Substitutions in a nanobody directed at a Rhizobium KTSC domain

The target is a KTSC domain-containing protein from Rhizobium, and the sequence used may represent a single domain of it. The binding site centres on a β-strand and takes in a neighbouring strand, nearby loops and a few helix residues.

Target sequence: METAVDSKLIEAITYDEDSRHLRVYLTNGQRREYEGVPKGVVVGLTMAESPGNFYMTAIRGKYPPRP

Starting nanobody (VHH) sequence: EVQLLESGGGEVQPGGSLRLSCAASGFTFSTYFMSWYRQAPGKQREWVSTILVAGNTVYAESVKGRFTISRDNAKNTLYLQMSSLRAEDTAVYYCAARRAGLRLLEDIPPDEYDYWGQGTLVTVKP

This is the structural model for those sequences.
Amino acid sequence: METAVDSKLIEAITYDEDSRHLRVYLTNGQRREYEGVPKGVVVGLTMAESPGNFYMTAIRGKYPPRP
Amino acid sequence: EVQLLESGGGEVQPGGSLRLSCAASGFTFSTYFMSWYRQAPGKQREWVSTILVAGNTVYAESVKGRFTISRDNAKNTLYLQMSSLRAEDTAVYYCAARRAGLRLLEDIPPDEYDYWGQGTLVTVKP
Repeated sequence: METAVDSKLIEAITYDEDSRHLRVYLTNGQRREYEGVPKGVVVGLTMAESPGNFYMTAIRGKYPPRP
Repeated sequence: EVQLLESGGGEVQPGGSLRLSCAASGFTFSTYFMSWYRQAPGKQREWVSTILVAGNTVYAESVKGRFTISRDNAKNTLYLQMSSLRAEDTAVYYCAARRAGLRLLEDIPPDEYDYWGQGTLVTVKP
């Protein structure tokens, strides 16, 4: 139940490989931006069984947010 | 039967404006994110813009600041307002629909879109 809600947290992402800048577009309409995200982490997010859980545990709070 | 039908293409002078429309039918429009793509003669189809289900808009760098994507869920219609048009914007413009789900927007393979329109030609005179 809570996992299904988490897996619907993220609608889409964009990623600039050169700058390592990740944008995360949330289902509530908010946007989050992160610097220094390795491409392997972005691939992991897109392939995760629960992308919301992956995001909350491996990305949010692990990489510098951009204001 | 699902249909995406683009309209509004035509010839325009450099610096001019056009508004493209994409009329959708046969699916629940409001639950799909919608994209515009374009294909110039001799080139691969390239992503132009996406509007997400929650309303966020994302643009290719080449059109940012000149194009505005929008949707009207009540009319099942997607729009692309194009301004400050340049010769390099000449292309057939396609709308495409994909059911919401996590994706890296720039890397969505064409076969992962559920529906495609037939295209509308935009010609910007030299």

All structures and binding outcomes here are computed predictions, and experiments might show otherwise. Residues are numbered sequentially along each chain, not by an antibody scheme.

In the starting model, binder R103 and L105 in CDR3 form backbone-to-backbone hydrogen bonds with target I13. Binder L102 lies among target I10, A12, I13, L45 and P51, while binder L104, L105 and E106 cover the target strand from A12 to Y15. In CDR2, binder L52, N56 and V58 gather around target Y25, and the backbones of binder V53 and A54 hydrogen-bond to target E11. Each mutant is built from and compared with the reference, meaning the best design so far, which is initially the starting nanobody. All substitutions are in the binder.

(1) Benchmarked against the reference, the CDR3 mutant A100Y+L104N ranks higher for predicted binding. Binder A100 has no stable contact, whereas Y100 hydrogen-bonds to the backbone of target I10 and rests against target E11. Binder L104 covers target I13, T14 and Y15, but the polar N104 retains only I13, and binder L102 loses its own contact with that residue. The reach of tyrosine and the polarity of asparagine could each help, and their effects cannot be separated here. Both substitutions enter the reference.

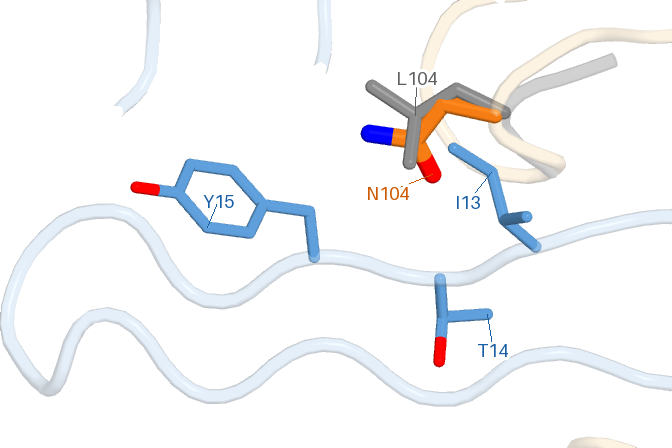
The L104N substitution beside target I13, T14 and Y15, with the old side chain in gray, the new one in orange and target residues in blue. In every panel, a dashed line is a polar contact in that particular model; some don't hold up in repeat predictions, and the text doesn't count them.

(2) With A54M applied, binding to the target is predicted to be reduced. In the reference, binder A54 in CDR2 lies against target T27 and hydrogen-bonds through its backbone to target E11. The mutant cannot be placed reliably on the target, so its contacts are unknown. One possibility is that methionine is too long for a space that accommodates a methyl group. A54 is retained.

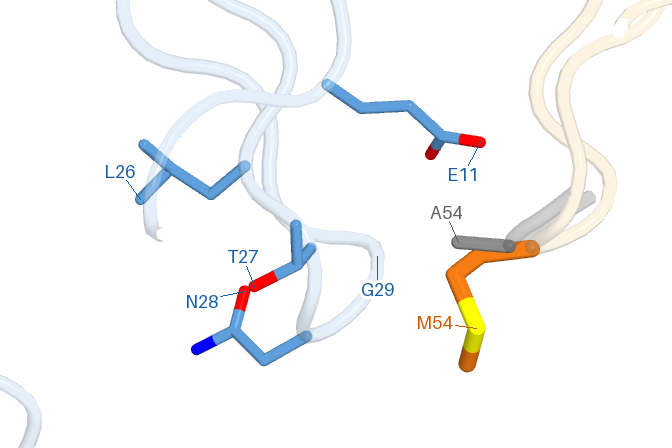
The A54M substitution with target E11, L26, T27, N28 and G29.

(3) The T57A mutant is assessed against the reference, and its computed binding is judged about equivalent. Neither threonine nor alanine at this CDR2 position makes a lasting contact with the target, which may explain why trimming the side chain matters little. The substitution is not carried forward.

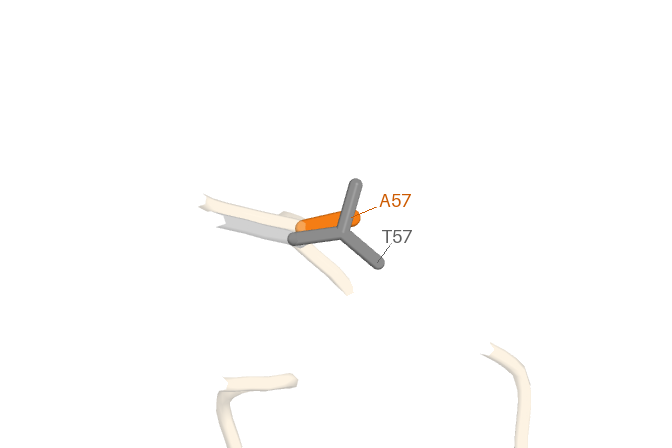
The T57A substitution, with no target residue near enough to be drawn.

(4) For the L102I mutant, the predicted affinity holds roughly steady. Binder L102 sits in the hydrophobic patch of target I10, A12, L45 and P51. Isoleucine, which branches closer to the backbone, keeps only I10 and P51, while binder N104 gains a contact with target T14. That gain may offset the narrower coverage of the patch. The reference keeps L102.

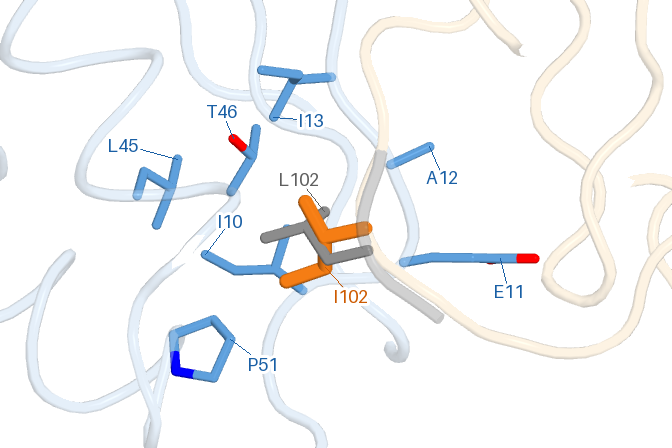
The L102I substitution among target residues including I10, A12, L45 and P51.

(5) As a variant of the reference, N104L+Y113P is expected to be a far weaker binder. Before the change, binder N104 touches target I13 and binder Y113 has no persistent contact. The mutant yields no dependable model of the complex. Restoring leucine removes a polar group beside the target strand, and proline could distort CDR3 by restricting its backbone, so either substitution might be responsible. Neither is kept.

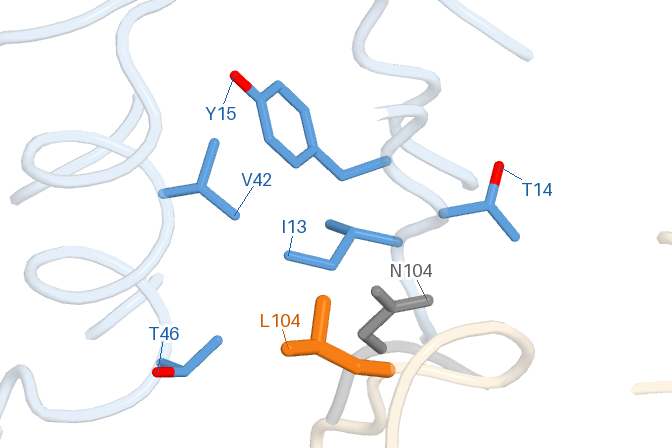
The N104L substitution with target I13, T14, Y15, V42 and T46.

(6) Compared with the reference, R103W ranks about equally for modelled binding. Binder R103 pairs its backbone with that of target I13, whereas W103 only grazes target A12 and I13. Binder N104 gains contact with target T14, and binder Y100 loses its packing against target E11. The tolerance for such a different residue suggests that the arginine side chain contributes little. The reference is unchanged.

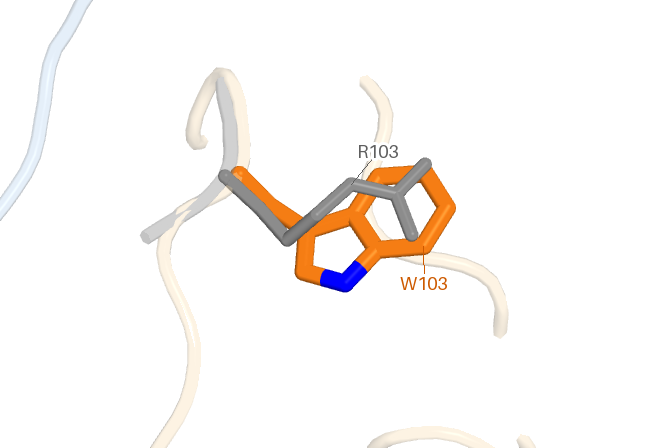
The R103W substitution, with no target residue within drawing distance.

(7) With N56Y+V58L applied, binding is predicted to weaken. Binder N56 and V58 both lie against target Y25, and N56 also hydrogen-bonds to the backbone of target G29. The bound arrangement of the mutant is uncertain. Loss of the asparagine amide could account for the result, as could crowding of the target ring by larger side chains. Both substitutions are dropped.

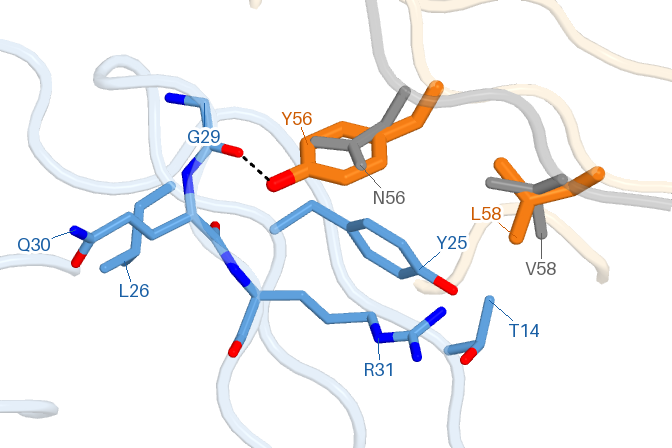
The N56Y+V58L substitutions near target residues including T14, Y25 and G29.

(8) The L52F+N104L mutant is set against the reference, and its predicted binding is judged far worse. Binder L52 fits among target E11, A12 and Y25, and binder N104 contacts target I13. No trustworthy placement emerges for the mutant, although a rigid phenyl ring might plausibly overfill the space at position 52. The large loss shared with mutant 5 casts suspicion on N104L, but neither mutant isolates it. The reference stands.

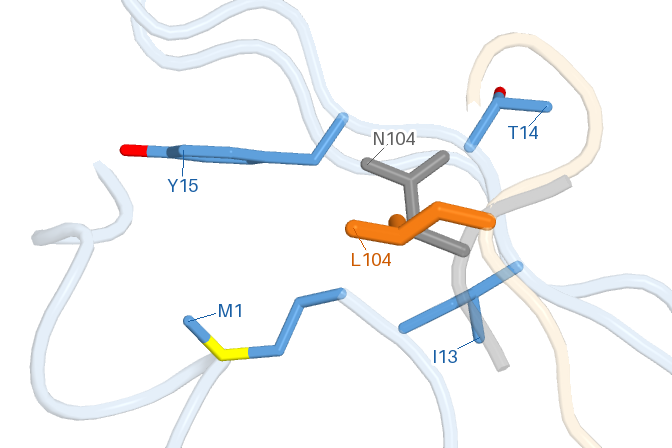
The N104L substitution with target M1, I13, T14 and Y15.

(9) For V53T+L102I, the computed affinity stays about level. Binder T53 preserves the backbone hydrogen bond that valine makes to target E11 and adds a further hydrogen bond and packing there, but binder A54 loses its bond to the same glutamate. Binder I102 keeps target I10 and P51 and exchanges A12 and L45 for I13. Binder N104 also gains a hydrogen bond to the backbone of target Y15. The gains and losses appear to cancel, and the pair is not adopted.

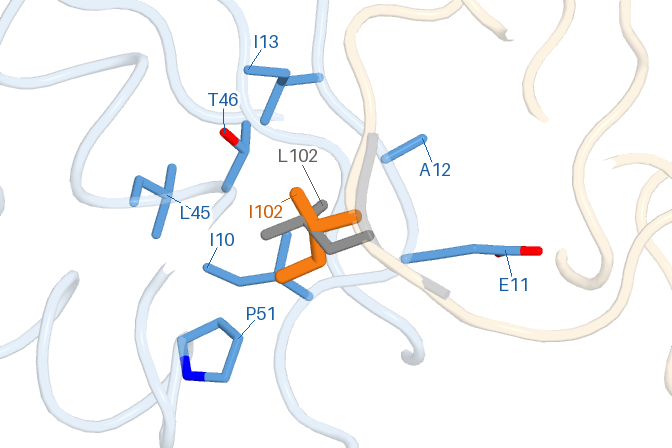
The L102I substitution with target residues including I10, A12, I13, L45 and P51.

(10) Relative to the reference, F33W+V53R is modelled as a weaker binder. Binder F33 in CDR1 only brushes target E11, to which the backbone of binder V53 is hydrogen-bonded. Enlarging both side chains near the same glutamate may crowd it, but the mutant complex is too uncertain to show this or to implicate either substitution. The reference remains as it is.

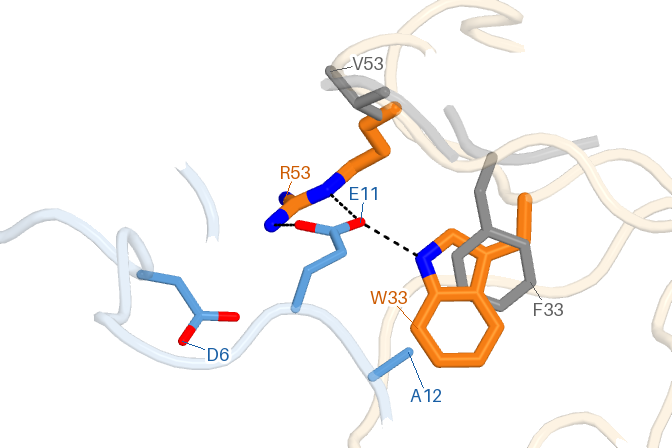
The F33W+V53R substitutions with target D6, E11 and A12.

(11) Benchmarked against the reference, N56G+Y100A ranks lower for predicted binding. Glycine removes the side chain of binder N56, a residue that engages target Y25 and the G29 backbone. Alanine removes the ring of binder Y100, which engages target E11 and the I10 backbone. The mutant has no reliable bound structure, but the loss of packing and hydrogen bonding at either position is a plausible cause. N56 and Y100 stay.

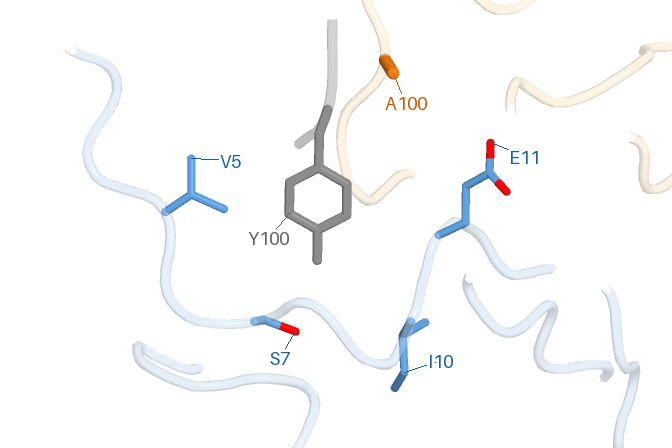
The Y100A substitution with target V5, S7, I10 and E11.

(12) With R98I+E106L applied, binding is predicted to be enhanced. Binder position 98 has no stable target contact as either arginine or isoleucine. Binder E106 also has none in this reference, whereas L106 settles against target T14. Binder N104 gains packing with target T14 and a hydrogen bond to the target Y15 backbone, and binder N56 gains packing with target G29. Leucine may suit the methyl-bearing threonine better than a charged carboxylate does, although an indirect effect of I98 on the loop cannot be excluded. This mutant becomes the reference.

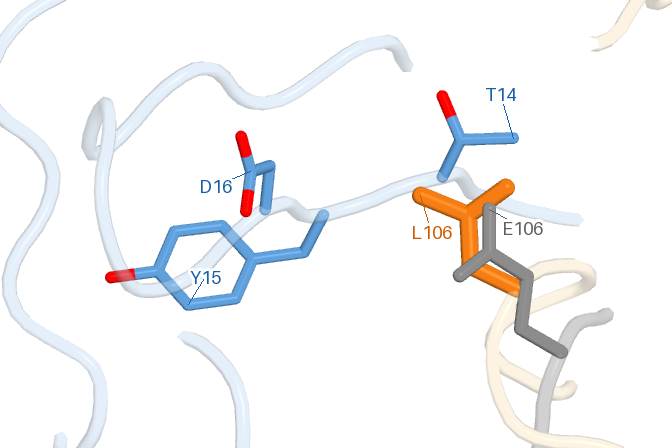
The E106L substitution beside target T14, Y15 and D16.

(13) The R99A+G101Q mutant is compared with the new reference, and its computed binding is judged worse. Binder position 99 makes no lasting contact before or after. Binder G101 skims target E11, and Q101 makes only glancing contact with target K8, E11 and A12. These contacts do not explain the decline, which might instead reflect altered CDR3 geometry. Neither substitution is kept.

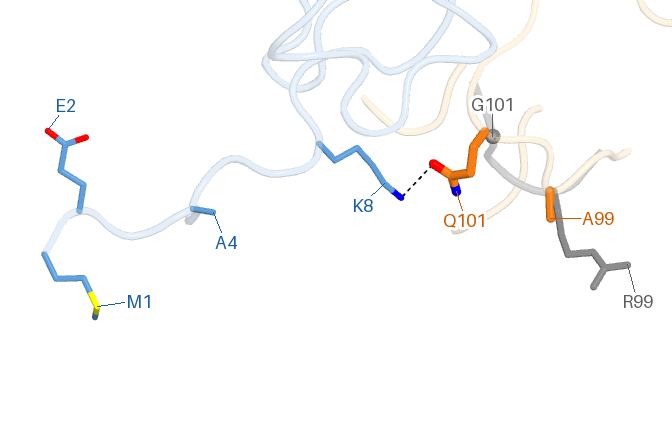
The R99A+G101Q substitutions with target M1, E2, A4 and K8.

(14) For the V53R mutant, the predicted affinity improves. The backbone hydrogen bond from binder V53 to target E11 gives way to a salt bridge between the arginine and that glutamate. The charge pairing apparently outweighs the loss of both the bond from binder A54 to target E11 and the packing of binder N56 against target G29. The contrast with mutant 10 suggests that F33W or the earlier background is responsible for the decline there. R53 joins the reference.

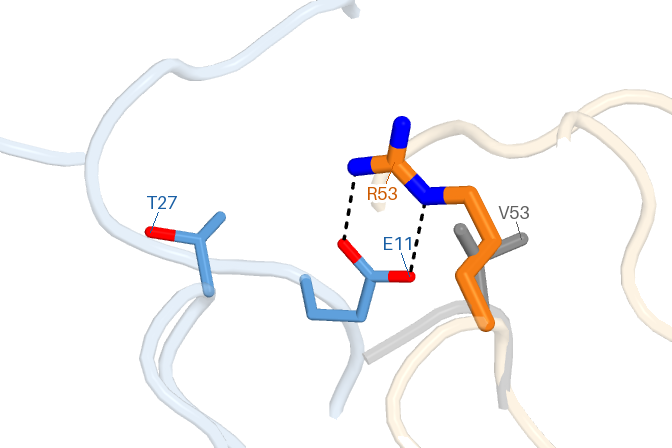
The V53R substitution with target E11 and T27.

(15) As a variant of this reference, L102I is expected to bind more weakly. Binder L102 now forms a backbone-to-backbone hydrogen bond with target V5 and contacts target A12, L45 and P51, whereas I102 contacts only target I10 and P51. The same substitution is roughly neutral in mutant 4, where there is no V5 bond to lose, so its cost seems to depend on how the surrounding loop is seated. L102 is retained.

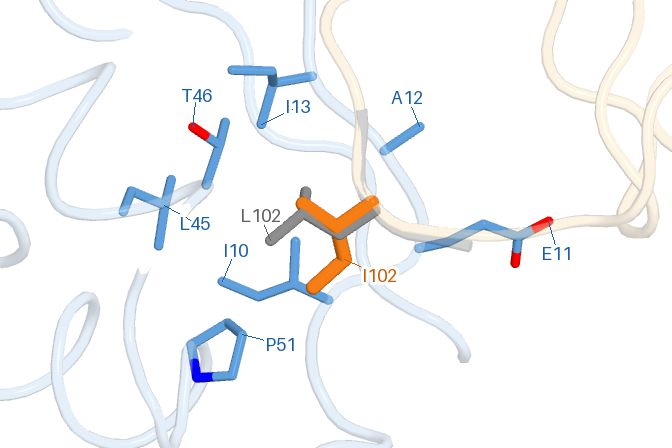
The L102I substitution shown with target I10, A12, L45, P51 and their neighbours.

(16) Against the reference, F33W+N104D ranks far lower for modelled binding. Binder W33 keeps the contacts that F33 now makes with target E11 and A12 and adds a hydrogen bond to E11. Binder D104 keeps target I13, T14 and the bond to the Y15 backbone, but no longer packs against Y15. Binder R53 gains a backbone hydrogen bond to target E11, and binder L105 reaches target Y25. These mostly added contacts do not account for so large a loss. Partial burial of the aspartate charge or the bulk of tryptophan may be costly. The pair is discarded.

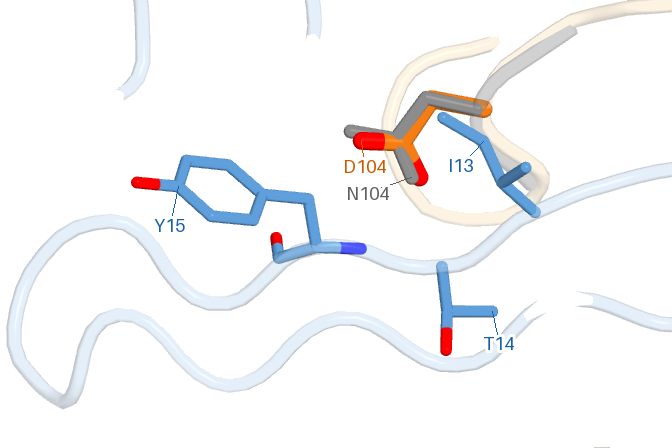
The N104D substitution beside target I13, T14 and Y15.

(17) With N104D+L106R applied, binding is predicted to be greatly reduced. Binder D104 again loses the packing of asparagine against target Y15 while keeping its other contacts. Binder R106 touches target T14 as leucine does, but brings a positive charge close to target R23. Repulsion there may contribute, and the large loss shared with mutant 16 also points to aspartate, although N104D is never tested alone. The reference is unchanged.

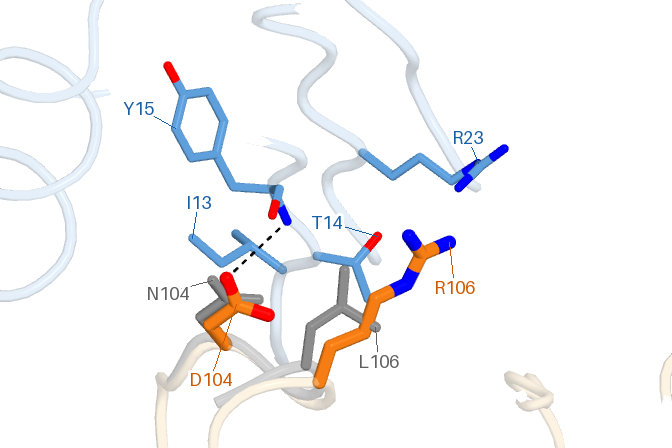
The N104D+L106R substitutions with target I13, T14, Y15 and R23.

The best design overall is mutant 14, which carries V53R+R98I+A100Y+L104N+E106L relative to the starting nanobody. Its predicted binding is far better than that of the start, and its interface is modelled with moderate confidence.

Final sequence: EVQLLESGGGEVQPGGSLRLSCAASGFTFSTYFMSWYRQAPGKQREWVSTILRAGNTVYAESVKGRFTISRDNAKNTLYLQMSSLRAEDTAVYYCAAIRYGLRNLLDIPPDEYDYWGQGTLVTVKP

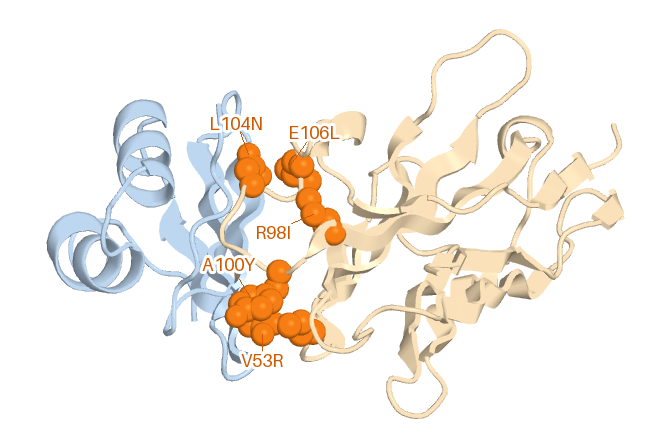
The whole final complex, with the target in pale blue, the binder in pale orange and the side chains that differ from the start as orange spheres.

For this target, the predictions favor a binder whose CDR3 backbone pairs with target I13, through positions 103 and 105, and whose side chains cover the surface on either side. Leucine is preferred at binder position 102, against target A12, L45 and P51, and leucines at binder positions 105 and 106 cover target T14. Binder position 104 appears to suit a neutral amide that can both lie along the strand and hydrogen-bond to the target Y15 backbone, although that evidence, like that for L106, comes from paired substitutions. Binder I98 and Y100 also arrive in favorable pairs, but neither has a steady contact in the final model, and their own contributions are unresolved.

In CDR2, the predictions favor arginine at position 53 opposite target E11, the only gain traced to a single substitution. They also favor keeping binder A54 small and retaining binder L52, N56 and V58 around target Y25, with F33 of CDR1 against target E11 and A12. The changes to avoid are methionine at binder position 54 and, in the final background, isoleucine at 102. On the less direct evidence of paired substitutions, the predictions also disfavor added bulk at binder positions 33, 52, 56 and 58, leucine or aspartate at 104, and a positive charge at 106 near target R23.